Interviewer: A leucine on a helix near the end of the target chain lies against both the loops and the framework of our starting nanobody. The target is an SGNH family esterase domain-containing protein from Rhizobium etli, possibly just one domain of it.

The target sequence is MLAGGNEAVGAGEMIAAYQQLIARARLSGLKTMLCTLLPFEGTNPEFPKGGYYTSAKERIRQQVNHYIRNDADADATMDFDALMRDPARPTRLKPDYDCGDHIHPNDAGYRAMAEAIDLSFLD

The starting nanobody is DVQLVESGGGSVQAGGSLRLSCAASGKIPDILFGGWFRQAPGKEREGVAAGYTGSRTTYYADSVKGRFTVSLDNAENTVYLQMNSLKPEDTALYYCAALIETYDSSGRLTPSKYWGQGTQVTVSS

In silico complex, binder last:
């Protein structure tokens, strides 16, 4: 039977975890910033069952990103998915920001994320 | 080098509208993220509105929600702020800021943030 290849953590469970983290941060007087999940198509093709990236995982990413963009009660939201994705292939990182493994940004990508955080600060 | 130039500021009566523009100069840059900040006399600078190229996701300070709209136009390399239903408390110096895909002297992609010089908005009763 499949070992470690299941999709047991779904969008609902991830969203509930975000909500709990936001609530706990608020009780502690901390502000929260939620970031959309980066695309990762093409990563780790050696992972069992045809690679790490699956249509099921992409559906979860889209559902979580919808929550982050539209429904989350965070103090700020960063749309890293929009910032980092290839507009021609939006399930992939933009090649200019990809270190080559389709999941980790390169130096330019990390710089873009850092500068966007710096500009997103709304006092 | 890239420069951001704001325009569209001025004086208006309460309830009026203004549209601020922030144009990026130089080689046609890709604006990834852009927004507006403001500073009233004697106050800290605060974020007003921000948006991303390629996303409908936008962020607004609570005090401007429903009245202000930010938009980015990469064809014109411009960030806009449409300000409606203006109030005297909106009086401030408005700065645009943008994250722009630029290249360093060695040709390496180096996304960088840029700030405009500011444009004054004055709303009278």
């Amino acid at each position: 039977m499949l070992a470690g290849g299941n999709e047991a953590v779904g969008a609902g469970e991830m969203i509930a975890a975000y909500q709990q983290l936001i609530a706990r941060a608020r009780l502690s007087g901390l502000k929260t910033m939620l970031c959309t999940l980066l695309p990762f198509e093409g990563t780790n093709p050696e992972f069992p069952k045809g690679g790490y990236y699956t249509s099921a995982k992409e559906r979860i990413r889209q559902q979580v990103n919808h929550y982050i963009r539209n429904d989350a009660d965070a103090d700020a939201t960063m749309d890293f998915d929009a910032l980092m994705r290839d507009p021609a292939r939006p399930t992939r990182l933009k090649p200019d920001y990809d270190c080559g493994d389709h999941i980790h940004p390169n130096d330019a990508g990390y710089r873009a994320m850092a500068e966007a955080i710096d500009l997103s600060f709304l006092d | 080098d890239v420069q951001l130039v704001e325009s569209g500021g001025g004086s208006v009566q309460a309830g009026g509208s203004l549209r601020l523009s922030c144009a990026a100069s130089g080689k046609i840059p890709d604006i990834l993220f852009g927004g507006w900040f403001r500073q009233a006399p004697g106050k800290e600078r605060e974020g007003v509105a921000a948006g991303y190229t390629g996303s409908r996701t936008t962020y607004y300070a609570d005090s401007v929600k429903g009245r202000f709209t930010v938009s980015l136009d990469n064809a014109e390399n411009t960030v806009y702020l449409q300000m409606n239903s203006l109030k005297p408390e909106d009086t401030a110096l408005y700065y645009c800021a943008a994250l722009i895909e630029t290249y360093d002297s060695s040709g390496r992609l180096t996304p960088s943030k840029y700030w405009g010089q500011g444009t004054q908005v004055t709303v009278s009763s």

What surrounds that leucine?

Designer: It is the target's Leu119, counting sequentially along each chain rather than by an antibody scheme. The binder's Phe33, Phe37, Lys113 and Trp115 rest against it. CDR3 runs across the target's helices from Tyr97 to Asp118, while CDR2 meets the stretch from Thr77 to Arg85. All structures and changes in binding here are computed, with no measurement to confirm them.

Interviewer: The first step takes threonine 57 to glutamate, in CDR2. What happens?

Designer: It ranks far worse than the start. Thr57 hydrogen-bonds to the target's Asp79, whereas the glutamate variant has no reliable docked position. Placing one negative charge beside another is a likely cause.

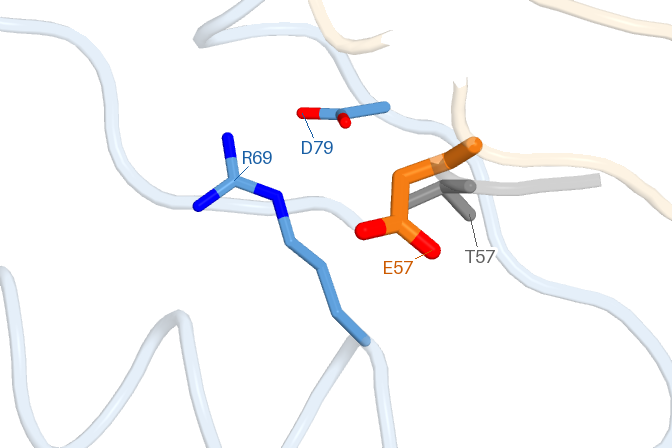
Threonine 57 to glutamate, overlaid on the earlier pose near Arg69 and Asp79, with the old side chain gray, the new one orange and target residues blue. Throughout, dashed lines are the polar contacts of just the one model drawn; the description keeps to bonds found in a majority of the models.

Interviewer: And threonine 57 to serine?

Designer: Predicted affinity is essentially unchanged, so the start remains the running best. Serine lies against the target's Arg69 and Asp79 without the hydrogen bond, which suggests that bond is dispensable.

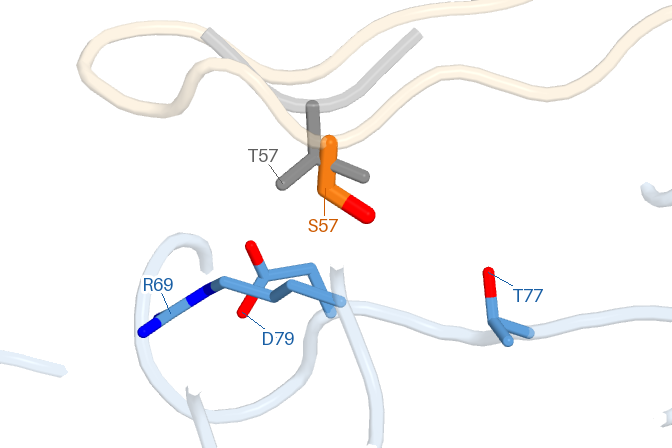
Threonine 57 to serine, beside the target's Arg69, Thr77 and Asp79.

Interviewer: What about leucine 32 to isoleucine in CDR1, together with leucine 99 to isoleucine in CDR3?

Designer: The pair ranks better and becomes the running best. Position 32 stays against the target's Leu83. Position 99 keeps the target's Glu115 and Ala116 but trades Ala112 for Leu119. Elsewhere, the binder's Tyr52 reaches Leu83 and its Ser112 loses a hydrogen bond to the target's Arg111. This step alone cannot divide the credit.

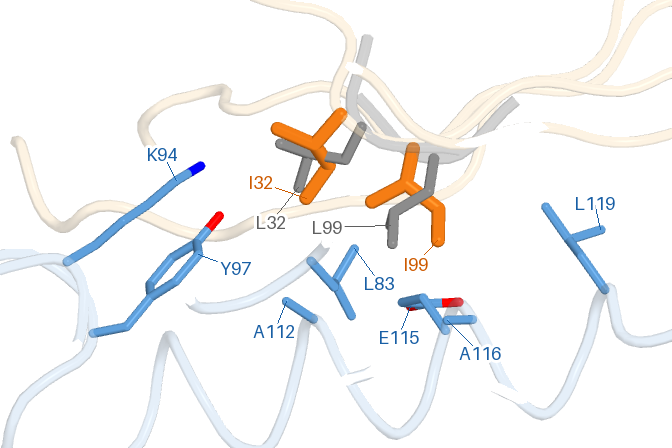
Leucine 32 to isoleucine and leucine 99 to isoleucine, with the target's Leu83, Ala112, Glu115, Ala116 and Leu119.

Interviewer: Suppose only one goes back, isoleucine 99 to leucine.

Designer: The modelled interaction gets weaker, so Ile99 stays. Leucine returns to the target's Ala112 and lets go of Leu119. The two side chains are the same size, so isoleucine's earlier branch point probably suits this nonpolar patch.

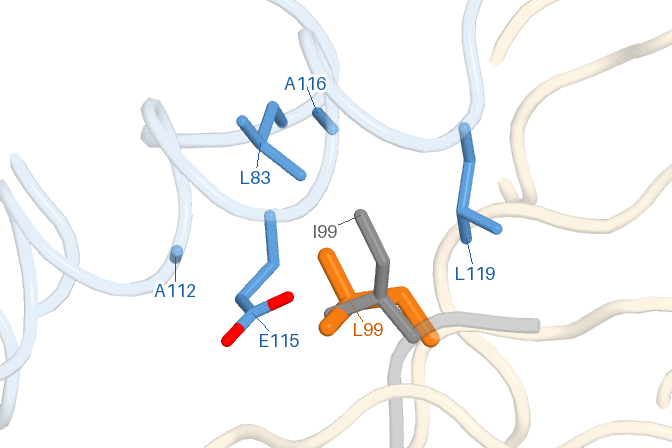
Isoleucine 99 to leucine, near the target's Ala112, Glu115, Ala116 and Leu119.

Interviewer: How does serine 55 to valine in CDR2 fare with proline 111 to aspartate in CDR3?

Designer: They are expected to hurt badly, and no dependable pose emerges. In the running best, Ser55 only grazes the target's Asp79 and Ala82. Pro111 nestles against the target's Tyr97, Ala108 and Ala112, and its backbone hydrogen-bonds to Arg111. Burying a charge there could be costly, but the valine may share the blame.

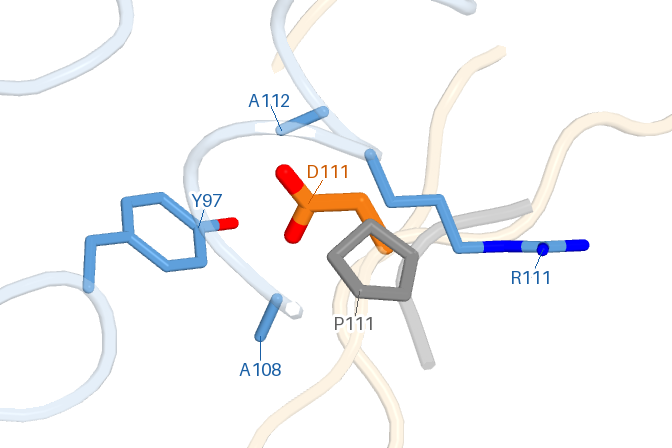
Proline 111 to aspartate, overlaid on the earlier pose among the target's Tyr97, Ala108, Arg111 and Ala112.

Interviewer: What comes of glycine 54 to proline, in CDR2?

Designer: Predicted affinity falls sharply. Gly54 makes a backbone hydrogen bond to the target's Arg85, while the proline variant cannot be placed with confidence. Proline adds bulk and restricts the backbone, and either could disrupt a close approach.

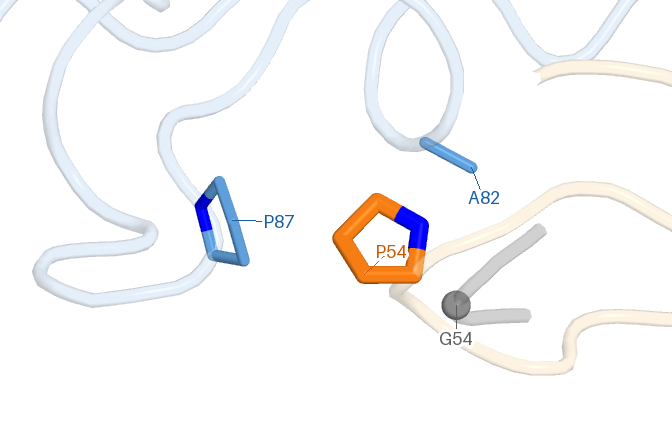
Glycine 54 to proline, near the target's Ala82 and Pro87.

Interviewer: And proline 29 to valine, in CDR1?

Designer: This ranks better and is carried forward. Neither residue touches the target consistently. The binder's Ser112 regains its hydrogen bond to the target's Arg111, while Leu109 loses contact with Ala108 and Thr110 with Arg111. These shifts don't clearly explain the gain, though a change in the loop's shape might.

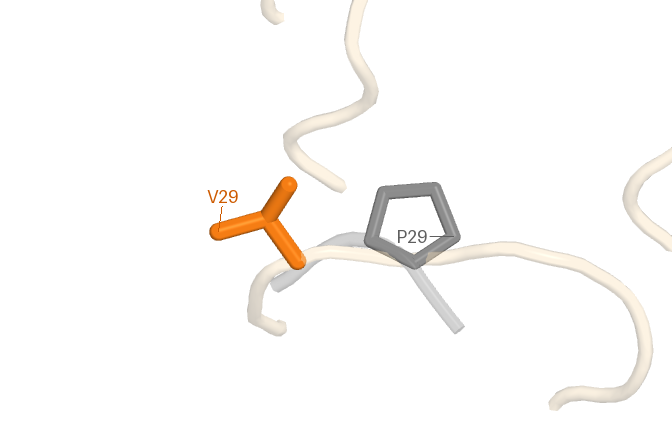
Proline 29 to valine, with no target residue close enough to draw.

Interviewer: Next is isoleucine 32 to leucine, with serine 55 to leucine.

Designer: The modelled interaction gets much weaker, and both are dropped. Leu32 keeps the target's Leu83 and adds Tyr97. Ser55 brushes the target's Arg69, Asp79 and Ala82, whereas Leu55 finds no lasting contact. A large nonpolar group may suit that polar edge poorly, but the two effects cannot be separated.

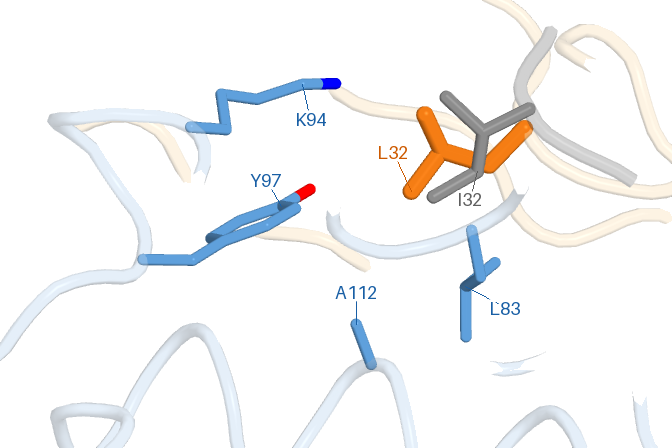
Isoleucine 32 to leucine, with the target's Leu83, Lys94, Tyr97 and Ala112.

Interviewer: What about alanine 97 to tryptophan and leucine 109 to phenylalanine, both in CDR3?

Designer: Together they rank worse. The partners stay the same: the target's Leu119 for position 97, and its Asp96 and Tyr97 for position 109. The binder's Phe33 gains Ala116, but its Phe37 loses Leu119. The larger rings may be displacing existing packing, although neither is tested alone.

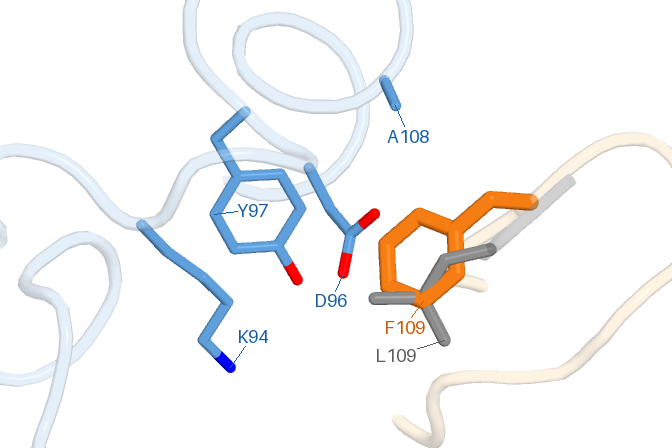
Leucine 109 to phenylalanine, beside the target's Lys94, Asp96, Tyr97 and Ala108.

Interviewer: With Val29 now in place, what does isoleucine 99 to leucine do?

Designer: Predicted affinity falls again. Leucine once more swaps the target's Leu119 for Ala112, and the binder's Ala97 also loses Leu119. The preference for isoleucine therefore holds in both backgrounds.

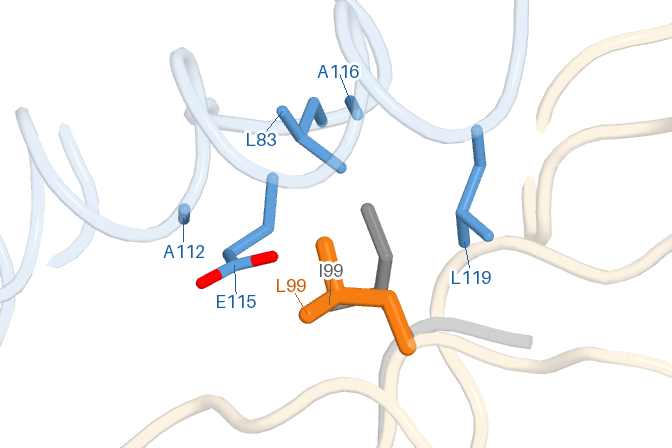
Isoleucine 99 to leucine in the Val29 design, with the target's Ala112, Glu115, Ala116 and Leu119.

Interviewer: And glycine 54 to phenylalanine?

Designer: It ranks far worse. Where glycine offers its backbone to the target's Arg85, phenylalanine leaves no trustworthy pose. Given the proline result too, this spot probably needs glycine's small size or its backbone freedom.

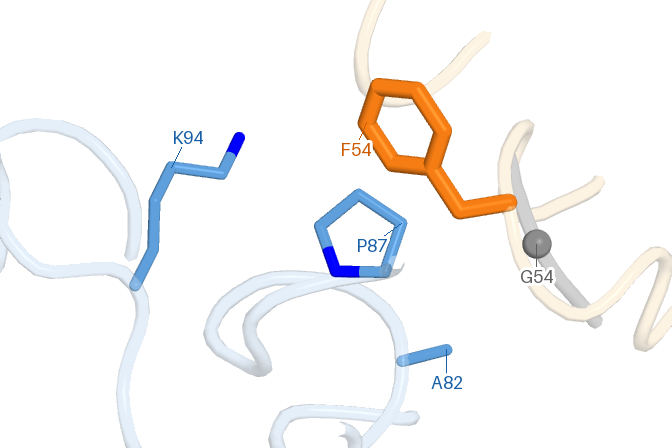
Glycine 54 to phenylalanine, overlaid on the earlier pose near the target's Ala82, Pro87 and Lys94.

Interviewer: How about leucine 109 to tyrosine with proline 111 to valine?

Designer: Predicted affinity drops steeply, and the docking becomes uncertain. Leu109 normally leans on the target's Asp96 and Tyr97, and Pro111 sits among its Tyr97, Ala108, Arg111 and Ala112. Valine is nonpolar but lacks the ring that may hold CDR3 in shape. The bulky tyrosine could equally be responsible.

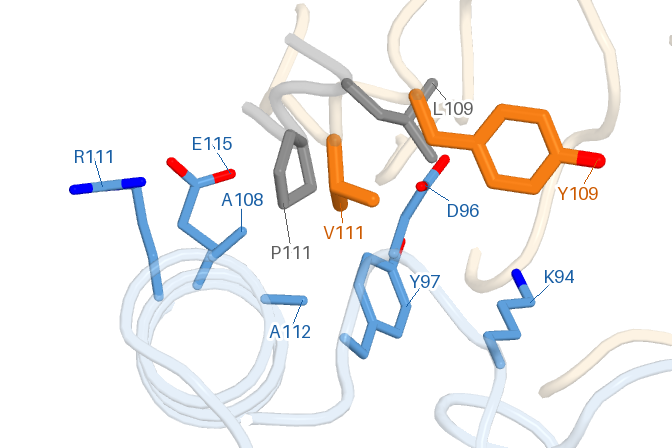
Leucine 109 to tyrosine and proline 111 to valine, with the target's Asp96, Tyr97, Ala108, Arg111 and Ala112.

Interviewer: What does threonine 57 to isoleucine do?

Designer: The modelled interaction gets much stronger, making this the running best. By now Thr57 only skims the target's Arg69, whereas isoleucine settles against both Arg69 and Asp79. Charged side chains have carbon-rich stems, which a larger, uncharged residue can plausibly cover. That fits serine changing little and glutamate bringing an unwelcome charge. The binder's Phe33 also gains Ala116 and Ser120, and Ser55 gains Asp79, although the target's Arg111 loses its packing with Pro111 and its hydrogen bond with Ser112.

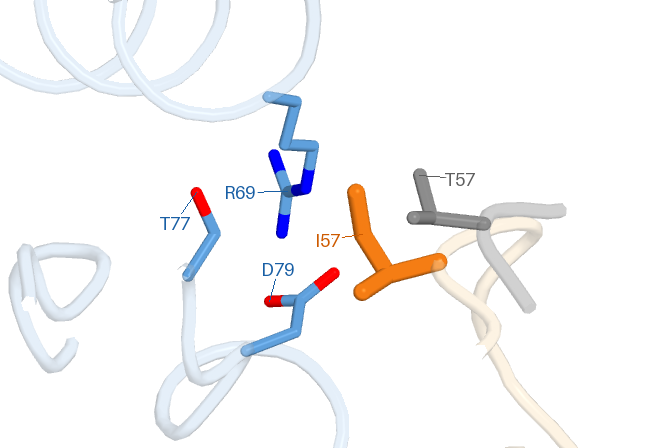
Threonine 57 to isoleucine, with the old binder overlaid on the new pose near the target's Arg69, Thr77 and Asp79.

Interviewer: In CDR3, what follows from serine 112 to asparagine with lysine 113 to histidine?

Designer: That pair is expected to hurt. Position 112 stays at the fringe of the interface. Lys113 forms a salt bridge with the target's Asp118 and lies along Glu115 and Leu119, while histidine keeps only Glu115, adding a hydrogen bond to it. The binder's Glu101 also loses packing with Tyr97, and Thr110 its hydrogen bond to Arg111. The missing salt bridge is a reasonable suspect, though it is not isolated.

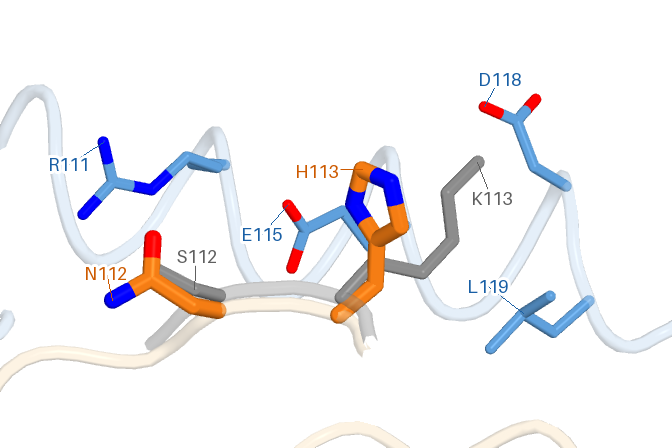
Serine 112 to asparagine and lysine 113 to histidine, with the target's Arg111, Glu115, Asp118 and Leu119.

Interviewer: And threonine 110 to isoleucine, in the same loop?

Designer: It ranks about level, so threonine stays. Its hydrogen bond to the target's Arg111 gives way to faint contact with Ala108 and Arg111. That bond seems to contribute little, perhaps because water can take its place.

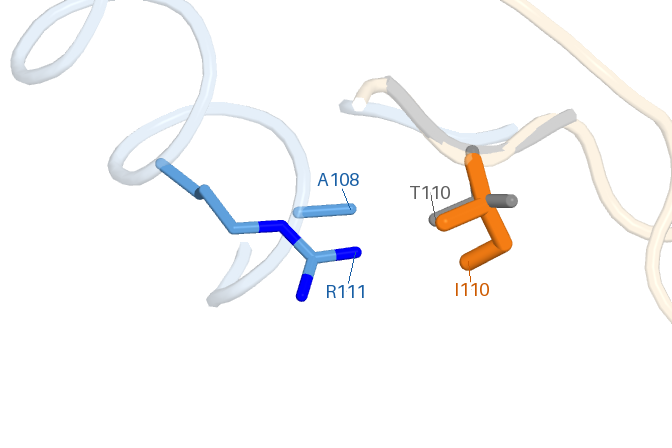
Threonine 110 to isoleucine, beside the target's Ala108 and Arg111.

Interviewer: What about tyrosine 52 to tryptophan in CDR2, with proline 111 to valine?

Designer: The variant ranks far worse and has no convincing pose. Tyr52 hydrogen-bonds to the backbone of the target's Asp79 and rests on Asp79 and Leu83. Tryptophan is bulkier and lacks that hydroxyl. But Pro111 leaves its niche by the target's Tyr97 at the same time, so either replacement could be the cause.

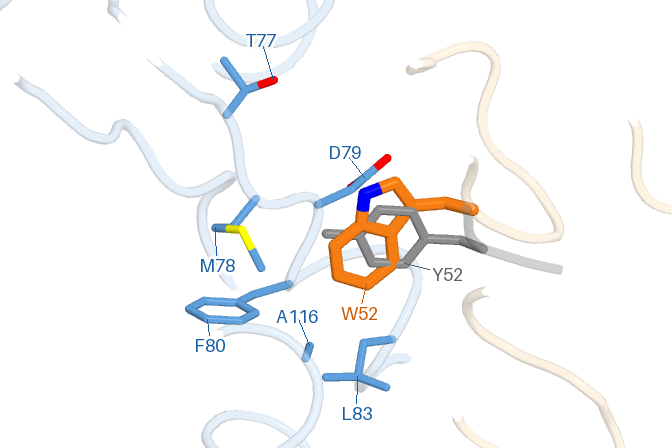
Tyrosine 52 to tryptophan, with the target's Met78, Asp79, Phe80 and Leu83.

Interviewer: How does tyrosine 59 to asparagine fare, also in CDR2?

Designer: The modelled interaction weakens. Tyr59 hydrogen-bonds to the backbone of the target's Thr77 and covers Met78, Ser120, Phe121 and Leu122. Asparagine, probably too short and polar for this largely greasy patch, makes only glancing contacts. The binder's Tyr52 picks up Met78 and Ile57 picks up Thr77, but CDR3 loses backbone hydrogen bonds to the target's Asp96 and Arg111, along with Glu101's packing on Tyr97.

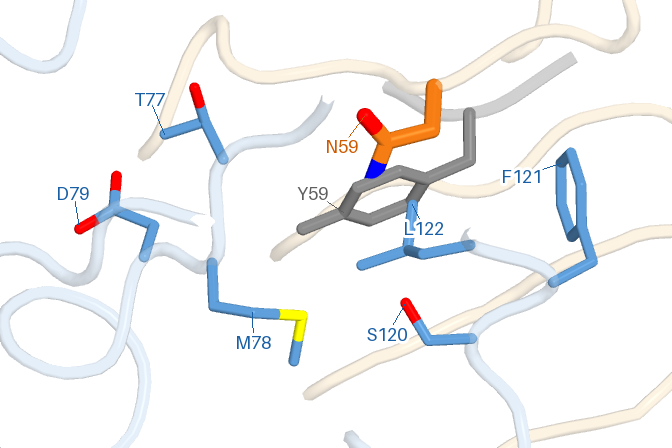
Tyrosine 59 to asparagine, with the target's Thr77, Met78, Ser120, Phe121 and Leu122.

Interviewer: And tyrosine 52 to phenylalanine?

Designer: Predicted affinity falls. The ring keeps the target's Asp79 and Leu83 and adds Met78, but the hydrogen bond to the Asp79 backbone is gone. The binder's Tyr59 loses Met78, while its Arg56 gains a hydrogen bond to the target's Asn70. Since only a hydroxyl is removed, that group appears to matter.

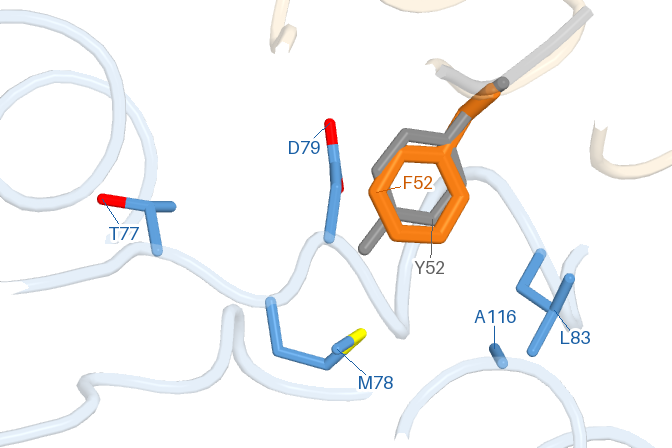
Tyrosine 52 to phenylalanine, with the target's Thr77, Met78, Asp79 and Leu83.

Interviewer: Which design comes out best overall?

Designer: The one carrying proline 29 to valine, leucine 32 to isoleucine, threonine 57 to isoleucine and leucine 99 to isoleucine. It ranks far better than the start, and its interface is predicted with confidence.

Its sequence is DVQLVESGGGSVQAGGSLRLSCAASGKIVDIIFGGWFRQAPGKEREGVAAGYTGSRITYYADSVKGRFTVSLDNAENTVYLQMNSLKPEDTALYYCAAIIETYDSSGRLTPSKYWGQGTQVTVSS

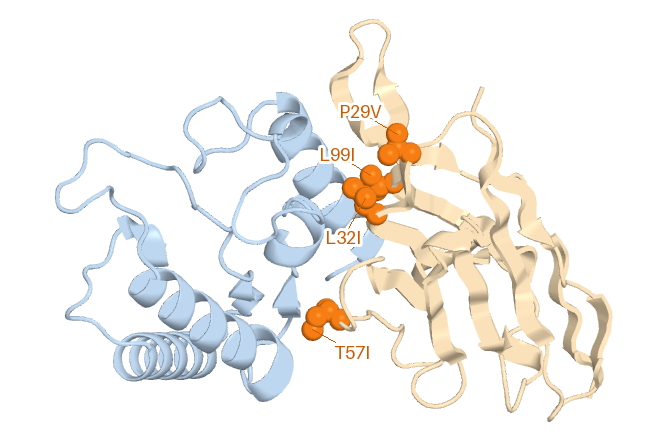
The final complex, with the target pale blue, the binder pale orange and the side chains that differ from the start as orange spheres.

Interviewer: So what does this target want from a binder?

Designer: The predictions favor close nonpolar packing around the target's Leu119, supplied by the binder's Phe33, Phe37, Ala97, Trp115 and especially isoleucine rather than leucine at 99. In CDR2 they favor isoleucine at 57 against the target's Arg69 and Asp79, glycine at 54, and tyrosines at 52 and 59, whose rings pack while they hydrogen-bond to the target's backbone. Valine at 29 is preferred for unclear reasons.

The evidence is less direct for the binder's Ile32, Ser55, Leu109, Pro111 and Lys113, which change only in pairs, and its Glu101 salt bridge to the target's Lys94 is untested. The predictions argue against a negative charge at 57, replacing Gly54, removing the hydroxyl at 52 or shrinking Tyr59. More tentatively, they also discourage giving up Pro111 or the Lys113 salt bridge, and crowding the binder's positions 97 and 109 with aromatic rings.